A lysine on one helix of the DUF1476 domain-containing protein from Alphaproteobacteria marks this binding site, with a glutamate beside it and a strip of hydrophobic side chains just beyond. The binder is a nanobody. All structures here are models, and every effect on binding is predicted from them rather than measured.

Target: MTTFDDRKNAFEKKYAHDEEMLFKAVARRNRLVGLWAAELLGKSGSEADAYAKEIVLADLKLPGPDDVIERLEADLGARADAATIRAKLDELLPVAKAQLIAELDDQEG

Starting nanobody: QVQLVESGGGMVQPGGSLRLSCAASGFTFSDYDMSWVRRAPGKGPEWVSYIDDGGIRILYADSVKGRFTISRDNAKNTLYLQMNSLKPEDTALYYCARQDATPGYLAYWGQGTQVTVSS

Modelled complex:
Amino acid sequence: MTTFDDRKNAFEKKYAHDEEMLFKAVARRNRLVGLWAAELLGKSGSEADAYAKEIVLADLKLPGPDDVIERLEADLGARADAATIRAKLDELLPVAKAQLIAELDDQEG
Amino acid sequence: QVQLVESGGGMVQPGGSLRLSCAASGFTFSDYDMSWVRRAPGKGPEWVSYIDDGGIRILYADSVKGRFTISRDNAKNTLYLQMNSLKPEDTALYYCARQDATPGYLAYWGQGTQVTVSS
Repeated sequence: MTTFDDRKNAFEKKYAHDEEMLFKAVARRNRLVGLWAAELLGKSGSEADAYAKEIVLADLKLPGPDDVIERLEADLGARADAATIRAKLDELLPVAKAQLIAELDDQEG
Repeated sequence: QVQLVESGGGMVQPGGSLRLSCAASGFTFSDYDMSWVRRAPGKGPEWVSYIDDGGIRILYADSVKGRFTISRDNAKNTLYLQMNSLKPEDTALYYCARQDATPGYLAYWGQGTQVTVSS
């Protein structure tokens, strides 16, 4: 618990103004939410990976999460509404940041 | 050991053209989708264009569509961006980025090459 909290706090302190690292964390978050949505759609394996890739690409075209939310809302239909999708995005951003820090530590290791 | 080295940037007047190159090494270039990303002064990164590993699927940001052309030469391990009809808004540091499925799609980028469009 303390180690995970320390890692998340270190990301925020060290990378708060690092736009490149935030951009990478957002792309990773979009992959994670794409995999979540793929599961709701009944996709697995390579189909889930392909779907998650499309979600990442959708957000890259325009700044902000609105294109991702629109795409997921259209695809998921009654399975999730925009509020649920936005909450999931908010949940997954700290997860994505922690994963990115773990990769940087491994590269330094 | 993944290395991506961008080149071809410079200063150009509005309406001019530049061709950016990205030399890839340390991985099997032909196995990976690639993107160009740019960072304008005072702004965060903005995705510009994407090309798949075979050069078949190509996407552009709306702001550059019709003016920029992404391409790749898998035999030379090189990614290109032809930029025509350049505008002051295109002024940015341009990065070549490898798209990884895991752990994230844009984990590896080069150092960037500066493009400045000014009258």

Numbering runs sequentially along each chain and follows no antibody scheme. That lysine is target Lys53, and the strip comprises Val56, Leu57 and Leu60. The nanobody's three binding loops, CDR1 to CDR3, gather around this helix. CDR3 also reaches target Lys24, Arg28 and Arg31, while the framework covers Phe23. Each mutant is made from the baseline, the best design so far, and compared with it.

## Leu106→His

Leu106 in the binder's CDR3 rests against target Phe23. What does a more polar histidine do here?

Prediction: Computed binding goes up, and His106 joins the baseline. The histidine makes no lasting target contact. Elsewhere, binder Trp47 gains packing with target Leu57 and binder Asp62 with target Lys61, while binder Tyr105 loses its hydrogen bond to target Arg31. The benefit may come indirectly, from the nanobody settling differently.

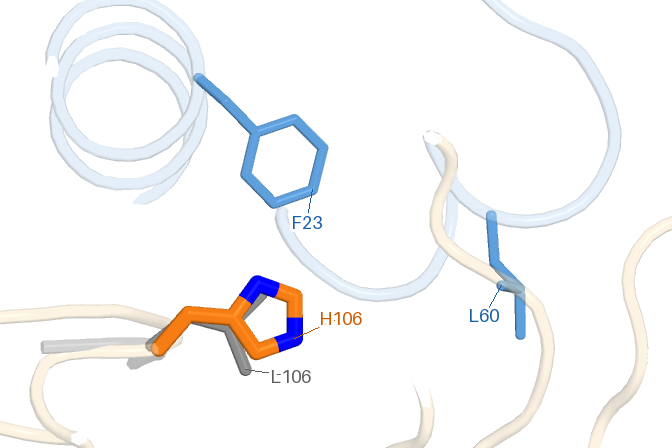
Leu106→His near target Phe23 and Leu60, with the old side chain gray, the new one orange and target residues blue. Only one of the repeated predictions is pictured each time, with dashes for its possible hydrogen bonds; a bond that most other predictions lack is treated as absent in the text.

## Gln99→Phe

Binder Gln99, in CDR3, only grazes target Val56 and Leu57. How does an aromatic ring compare?

Prediction: The mutant scores about level with the baseline, so Gln99 stays. The ring lies against target Lys53, Val56, Leu57 and Leu60, and binder Tyr105 meets target Arg31. However, binder Trp47 trades its packing with target Phe23, Val56 and Leu57 for Lys61, so gains and losses may cancel.

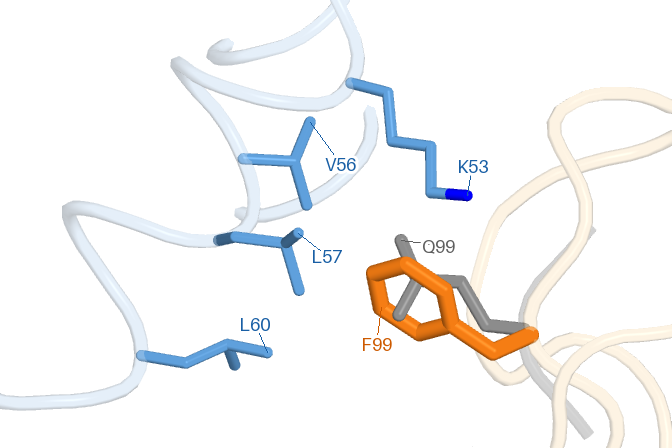
Gln99→Phe with target Lys53, Val56, Leu57 and Leu60.

## Asp33→Asn

Asp33 in the binder's CDR1 forms a salt bridge with target Lys53. What follows from asparagine, similar in shape but neutral?

Prediction: Predicted affinity is far lower, and Asp33 is kept. The mutant cannot be placed reliably on the target. Since the shape hardly changes, the missing negative charge is the likely cause.

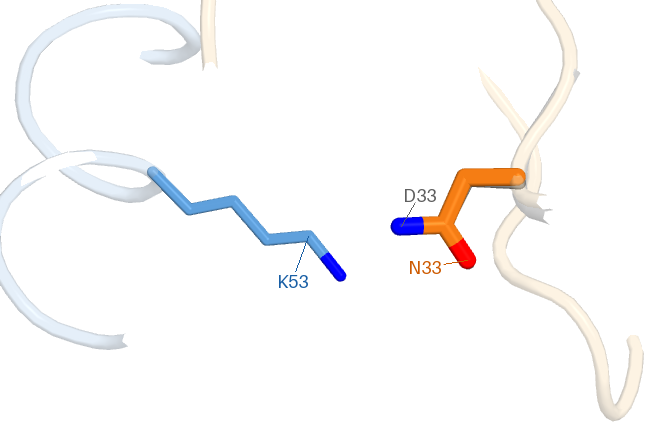
Asp33→Asn laid onto the baseline's pose, beside target Lys53.

## Leu59→Asp

Binder Leu59, in CDR2, sits against target Leu57 and Leu60. How does aspartate fare there?

Prediction: It scores far below the baseline, which keeps Leu59. No dependable binding arrangement emerges. A carboxylate among leucines would probably give up water without finding a polar partner in return.

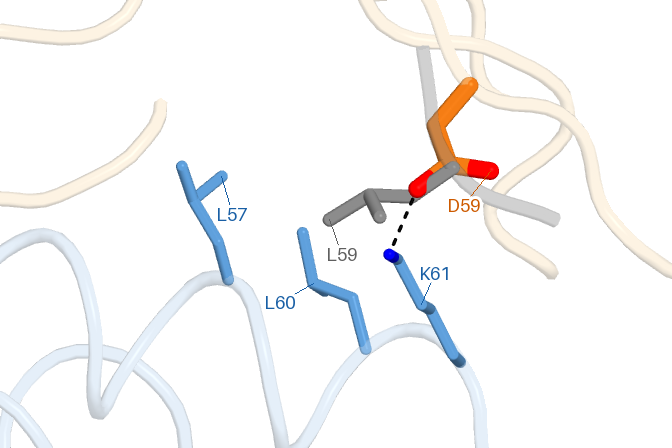
Leu59→Asp with target Leu57, Leu60 and Lys61.

## Arg57→Tyr

Arg57 in the binder's CDR2 makes a salt bridge with target Glu54. What happens with tyrosine in its place?

Prediction: Computed binding goes down sharply, so Arg57 remains. The mutant's position on the target is uncertain. Tyrosine can donate a hydrogen bond but has no positive charge, which suggests that the charge pairing matters.

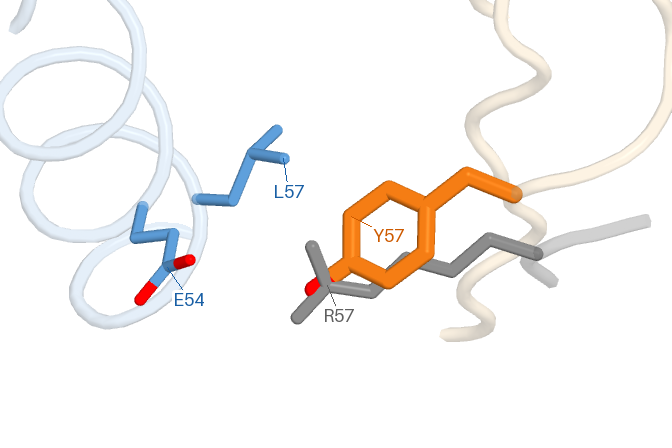
Arg57→Tyr with target Glu54 and Leu57.

## Asp33→Ser

How does a small hydroxyl side chain compare with binder Asp33, the salt-bridge partner of target Lys53?

Prediction: Serine is predicted to destabilize the complex greatly and is not adopted. The model settles on no clear pose. Being short and neutral, serine probably lacks both the reach and the charge to hold the lysine.

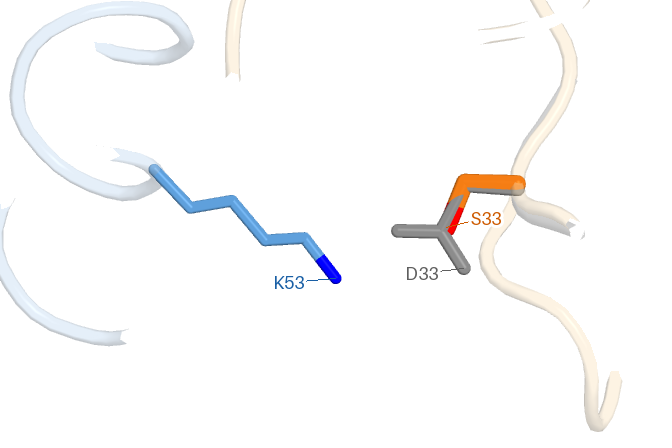
Asp33→Ser superimposed on the baseline's pose, near target Lys53.

## Tyr50→Gln

Binder Tyr50, in CDR2, hydrogen-bonds to target Lys53 and presses against both Lys53 and Leu57. What does glutamine, another hydrogen-bonding residue, do?

Prediction: The mutant scores far below the baseline, and Tyr50 stays. Its contacts cannot be assigned with confidence. A flexible amide may be a poor substitute for a ring that supplies a flat packing surface and holds its hydroxyl in place.

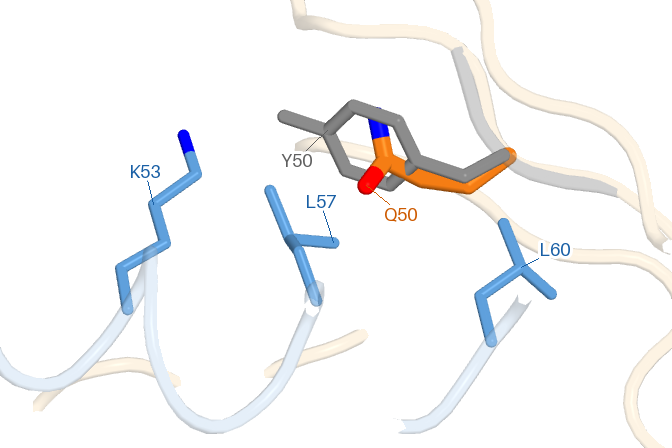
Tyr50→Gln laid onto the baseline's pose, with target Lys53, Leu57 and Leu60.

## Asp33→Tyr

Binder Asp33 meets target Lys53 through opposite charges. What if a large aromatic side chain faces the lysine instead?

Prediction: Predicted affinity is much lower, leaving the baseline unchanged. No trustworthy pose is found. Rings can interact favorably with lysine, but here the lost charge, perhaps along with the added bulk, seems to dominate.

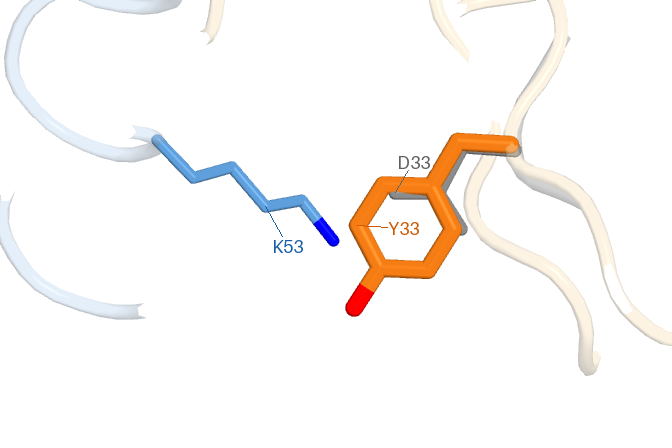
Asp33→Tyr overlaid on the baseline's pose, next to target Lys53.

## Tyr50→Arg

Binder Tyr50 touches target Leu57 and hydrogen-bonds to Lys53. How does a long, positively charged replacement behave?

Prediction: Computed binding drops steeply, and the tyrosine is retained. The mutant has no well-defined placement. Arginine removes the aromatic ring and may also repel target Lys53.

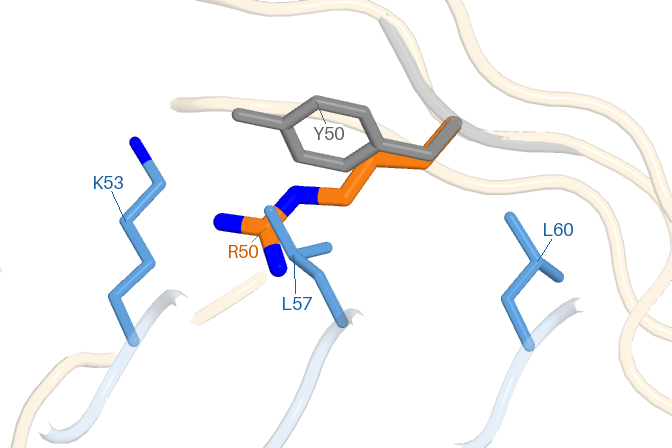
Tyr50→Arg laid onto the baseline's pose, with target Lys53, Leu57 and Leu60.

## Gly104→Gln

Gly104 in the binder's CDR3 makes only glancing contact with target Arg31. What comes of adding a glutamine side chain?

Prediction: Predicted affinity is essentially unchanged, and the baseline keeps glycine. Gln104 merely brushes target Arg28, so the side chain appears to be accommodated without contributing much.

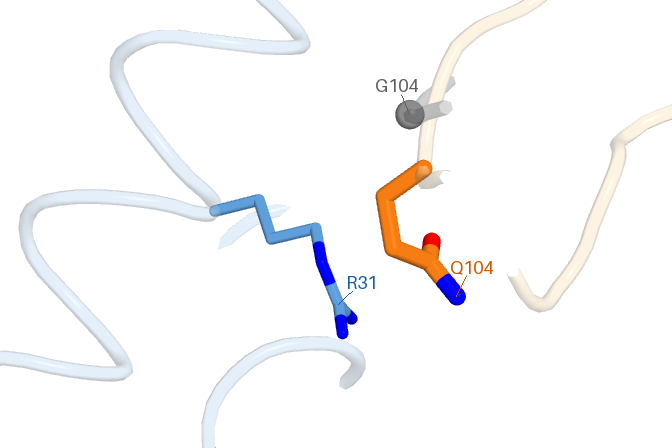
Gly104→Gln with target Arg31.

## Tyr50→Ile

Binder Tyr50 offers packing to target Lys53 and Leu57, plus a hydrogen bond to the lysine. How does purely hydrophobic isoleucine compare?

Prediction: It scores far below the baseline and is set aside. The modelled complex is unreliable. Together with glutamine and arginine, this suggests that the position needs tyrosine's particular combination of ring, reach and hydroxyl.

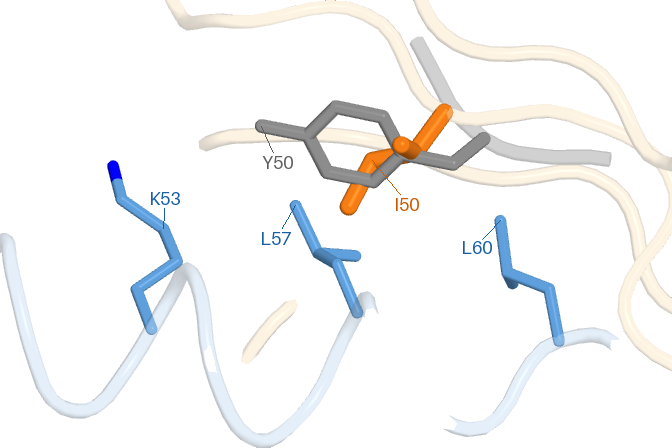
Tyr50→Ile with target Lys53, Leu57 and Leu60.

## Asp33→Glu

Glutamate keeps the charge that binder Asp33 presents to target Lys53 and adds one methylene group. What is the effect?

Prediction: The replacement is predicted to destabilize the complex severely, so Asp33 stays. No convincing pose results. Charge alone is apparently insufficient, and the salt bridge may also depend on aspartate's shorter length.

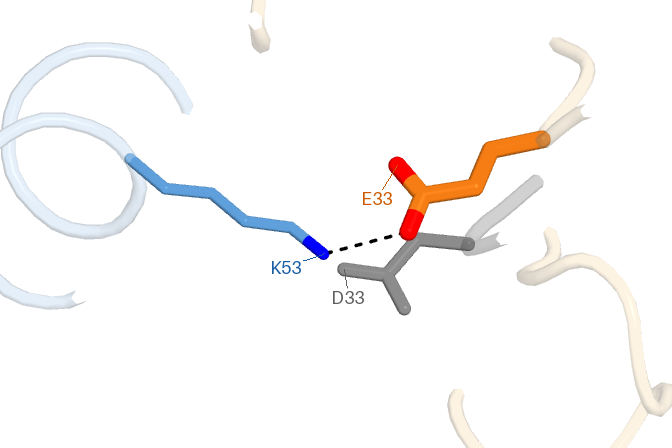
Asp33→Glu with target Lys53.

## Leu59→Asn

Binder Leu59 nestles against target Leu57 and Leu60. What about asparagine, close in size and polar but uncharged?

Prediction: Computed binding goes far down, and the baseline stands. The binding geometry is unresolved. Since neutral asparagine fares poorly just as aspartate does, lost hydrophobic contact is a likelier explanation than charge alone.

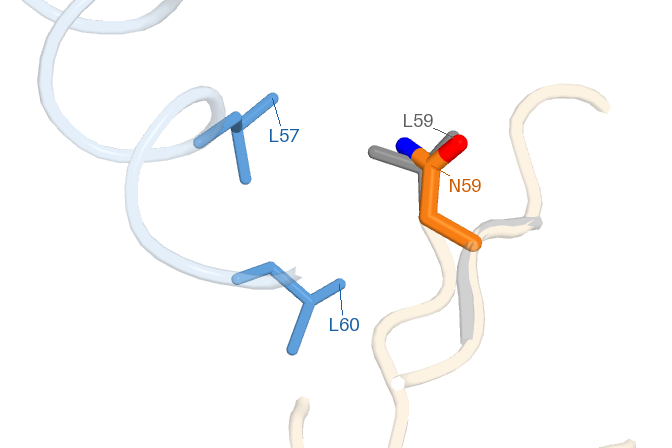
Leu59→Asn superimposed on the baseline's pose, with target Leu57 and Leu60.

## Leu59→Tyr

What happens when a larger, aromatic residue takes the place of binder Leu59 against target Leu57 and Leu60?

Prediction: Predicted affinity is far lower, and leucine is kept. The model cannot seat this mutant with confidence. Tyrosine offers ample nonpolar surface, so size and shape probably matter here as well.

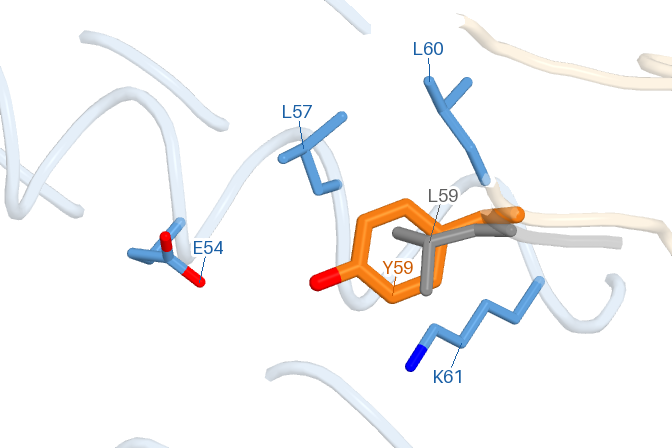
Leu59→Tyr with target Glu54, Leu57, Leu60 and Lys61.

## Pro103→Lys

Binder Pro103, in CDR3, leans on target Arg28 and Glu103, and its backbone hydrogen-bonds to that arginine. What does a flexible, positive lysine change?

Prediction: The mutant scores far above the baseline and takes its place. Lys103 keeps the backbone hydrogen bond but loses proline's packing, so the contacts do not explain the gain. Greater loop freedom or a loose attraction to target Glu103 might contribute.

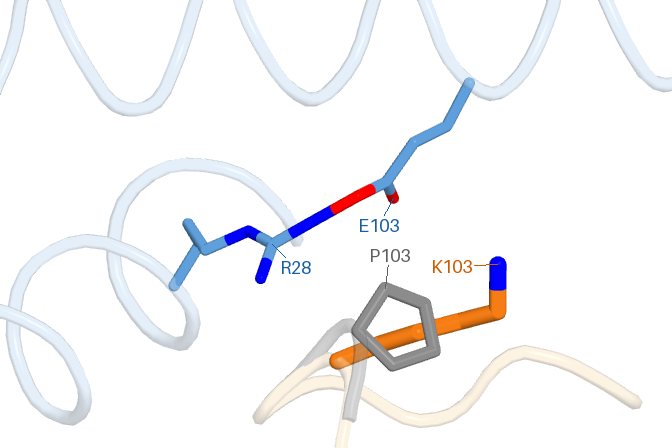
Pro103→Lys with target Arg28 and Glu103.

## Lys103→Asp

Binder Lys103 now holds target Arg28 through its backbone. How does reversing the side chain's charge play out?

Prediction: Computed binding goes down, so Lys103 is carried forward. Asp103 loses the hydrogen bond and only skims target Arg31. Despite the nearby arginines it forms no salt bridge, which suggests that loop placement counts for more here than simple charge matching.

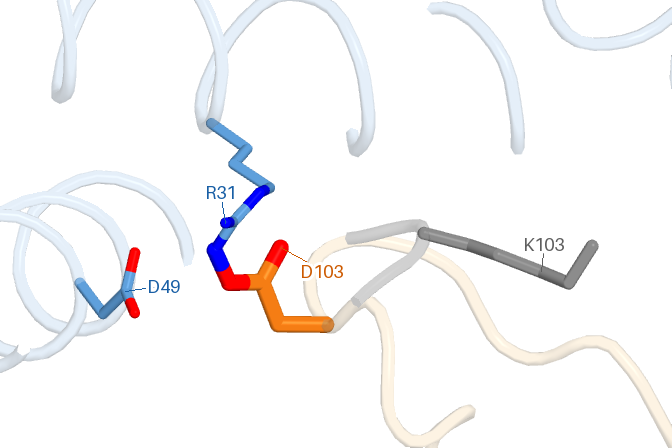
Lys103→Asp with target Arg31 and Asp49, the old binder laid onto the new pose.

## Tyr105→Asp

In the current baseline, Tyr105 of the binder's CDR3 lies against target Lys24 and Leu100 and hydrogen-bonds to target Glu103. What does aspartate do here?

Prediction: Predicted affinity is lower, and Tyr105 remains. Asp105 still touches target Lys24 and gains a salt bridge with Arg28, but gives up Leu100 and Glu103. Binder Lys103 loses its backbone hydrogen bond and instead lies against target Glu103 and Arg28, close to the arginine's like charge. The new salt bridge apparently fails to repay these costs.

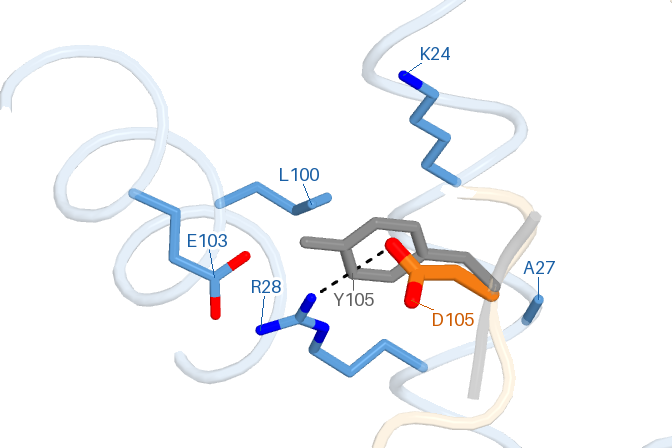
Tyr105→Asp with target Lys24, Ala27, Arg28, Leu100 and Glu103.

## Gly104→Val

Binder Gly104 now lies just within reach of target Ala27, Arg28, Arg31 and Val56. How does valine fare in that space?

Prediction: It scores below the baseline, which retains glycine. Val104 finds no consistent target contact, although binder Tyr105 picks up target Ala27. Glutamine is tolerated in the earlier baseline, so the trouble may be valine's branching near the backbone, or a loop changed by Lys103.

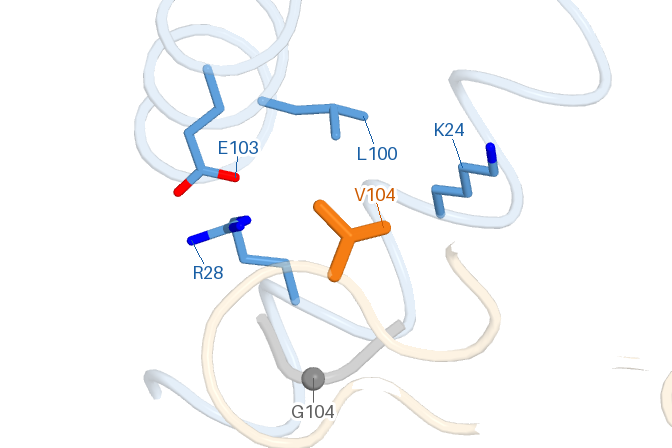
Gly104→Val with target Lys24, Arg28, Leu100 and Glu103, the old binder laid onto the new pose.

## Gln99→Phe with Lys103 present

Binder Gln99 now makes only faint contact with target Val56. What does phenylalanine do in this baseline?

Prediction: The replacement is predicted to stabilize the complex and is kept. Phe99 fits against target Lys53 and Val56, this time with no loss of packing by binder Trp47. The two baselines tested differ only at binder position 103, so Lys103 may let the loop seat the ring without disturbing its neighbors.

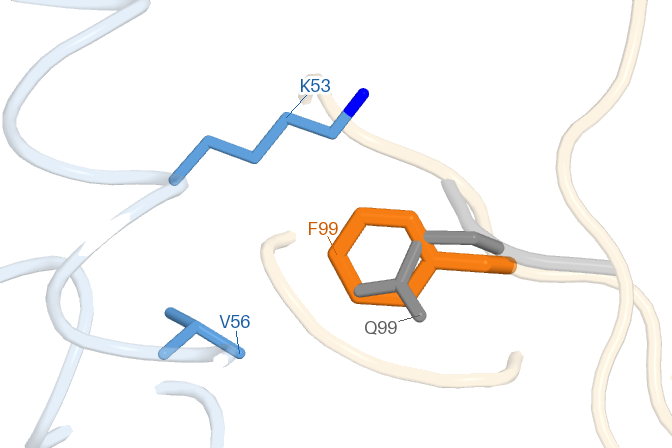
Gln99→Phe with target Lys53 and Val56.

## What this target wants

The best design carries Gln99→Phe, Pro103→Lys and Leu106→His, and its predicted affinity is far higher than that of the starting nanobody.

Final nanobody: QVQLVESGGGMVQPGGSLRLSCAASGFTFSDYDMSWVRRAPGKGPEWVSYIDDGGIRILYADSVKGRFTISRDNAKNTLYLQMNSLKPEDTALYYCARFDATKGYHAYWGQGTQVTVSS

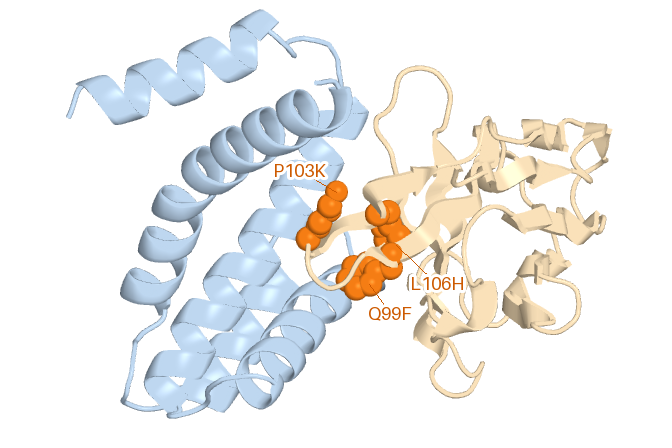
The whole final complex, with the target pale blue, the binder pale orange and side chains that differ from the start as orange spheres.

The predictions favor a close chemical fit around target Lys53: a short acid at binder Asp33, a ring with a hydroxyl at Tyr50 and, given a suitable loop, an aromatic side chain at position 99. Alongside, they favor positive binder Arg57 opposite target Glu54, and medium-sized, hydrophobic binder Leu59 against target Leu57 and Leu60. The binder's framework residues Val37, Pro45, Trp47 and Trp109 surround target Phe23 in the model, though no mutant tests them.

In CDR3, the backbone of binder residues 101 to 103 hydrogen-bonds to target Arg31 and Arg28. Here the predictions favor Lys103, Tyr105 and histidine over leucine at 106, with glycine retained at 104. They argue against neutralizing or lengthening binder Asp33, giving up Tyr50 or Arg57, placing polar or bulky residues at 59, putting valine at 104, and adding acids at 103 or 105 simply because target arginines are nearby.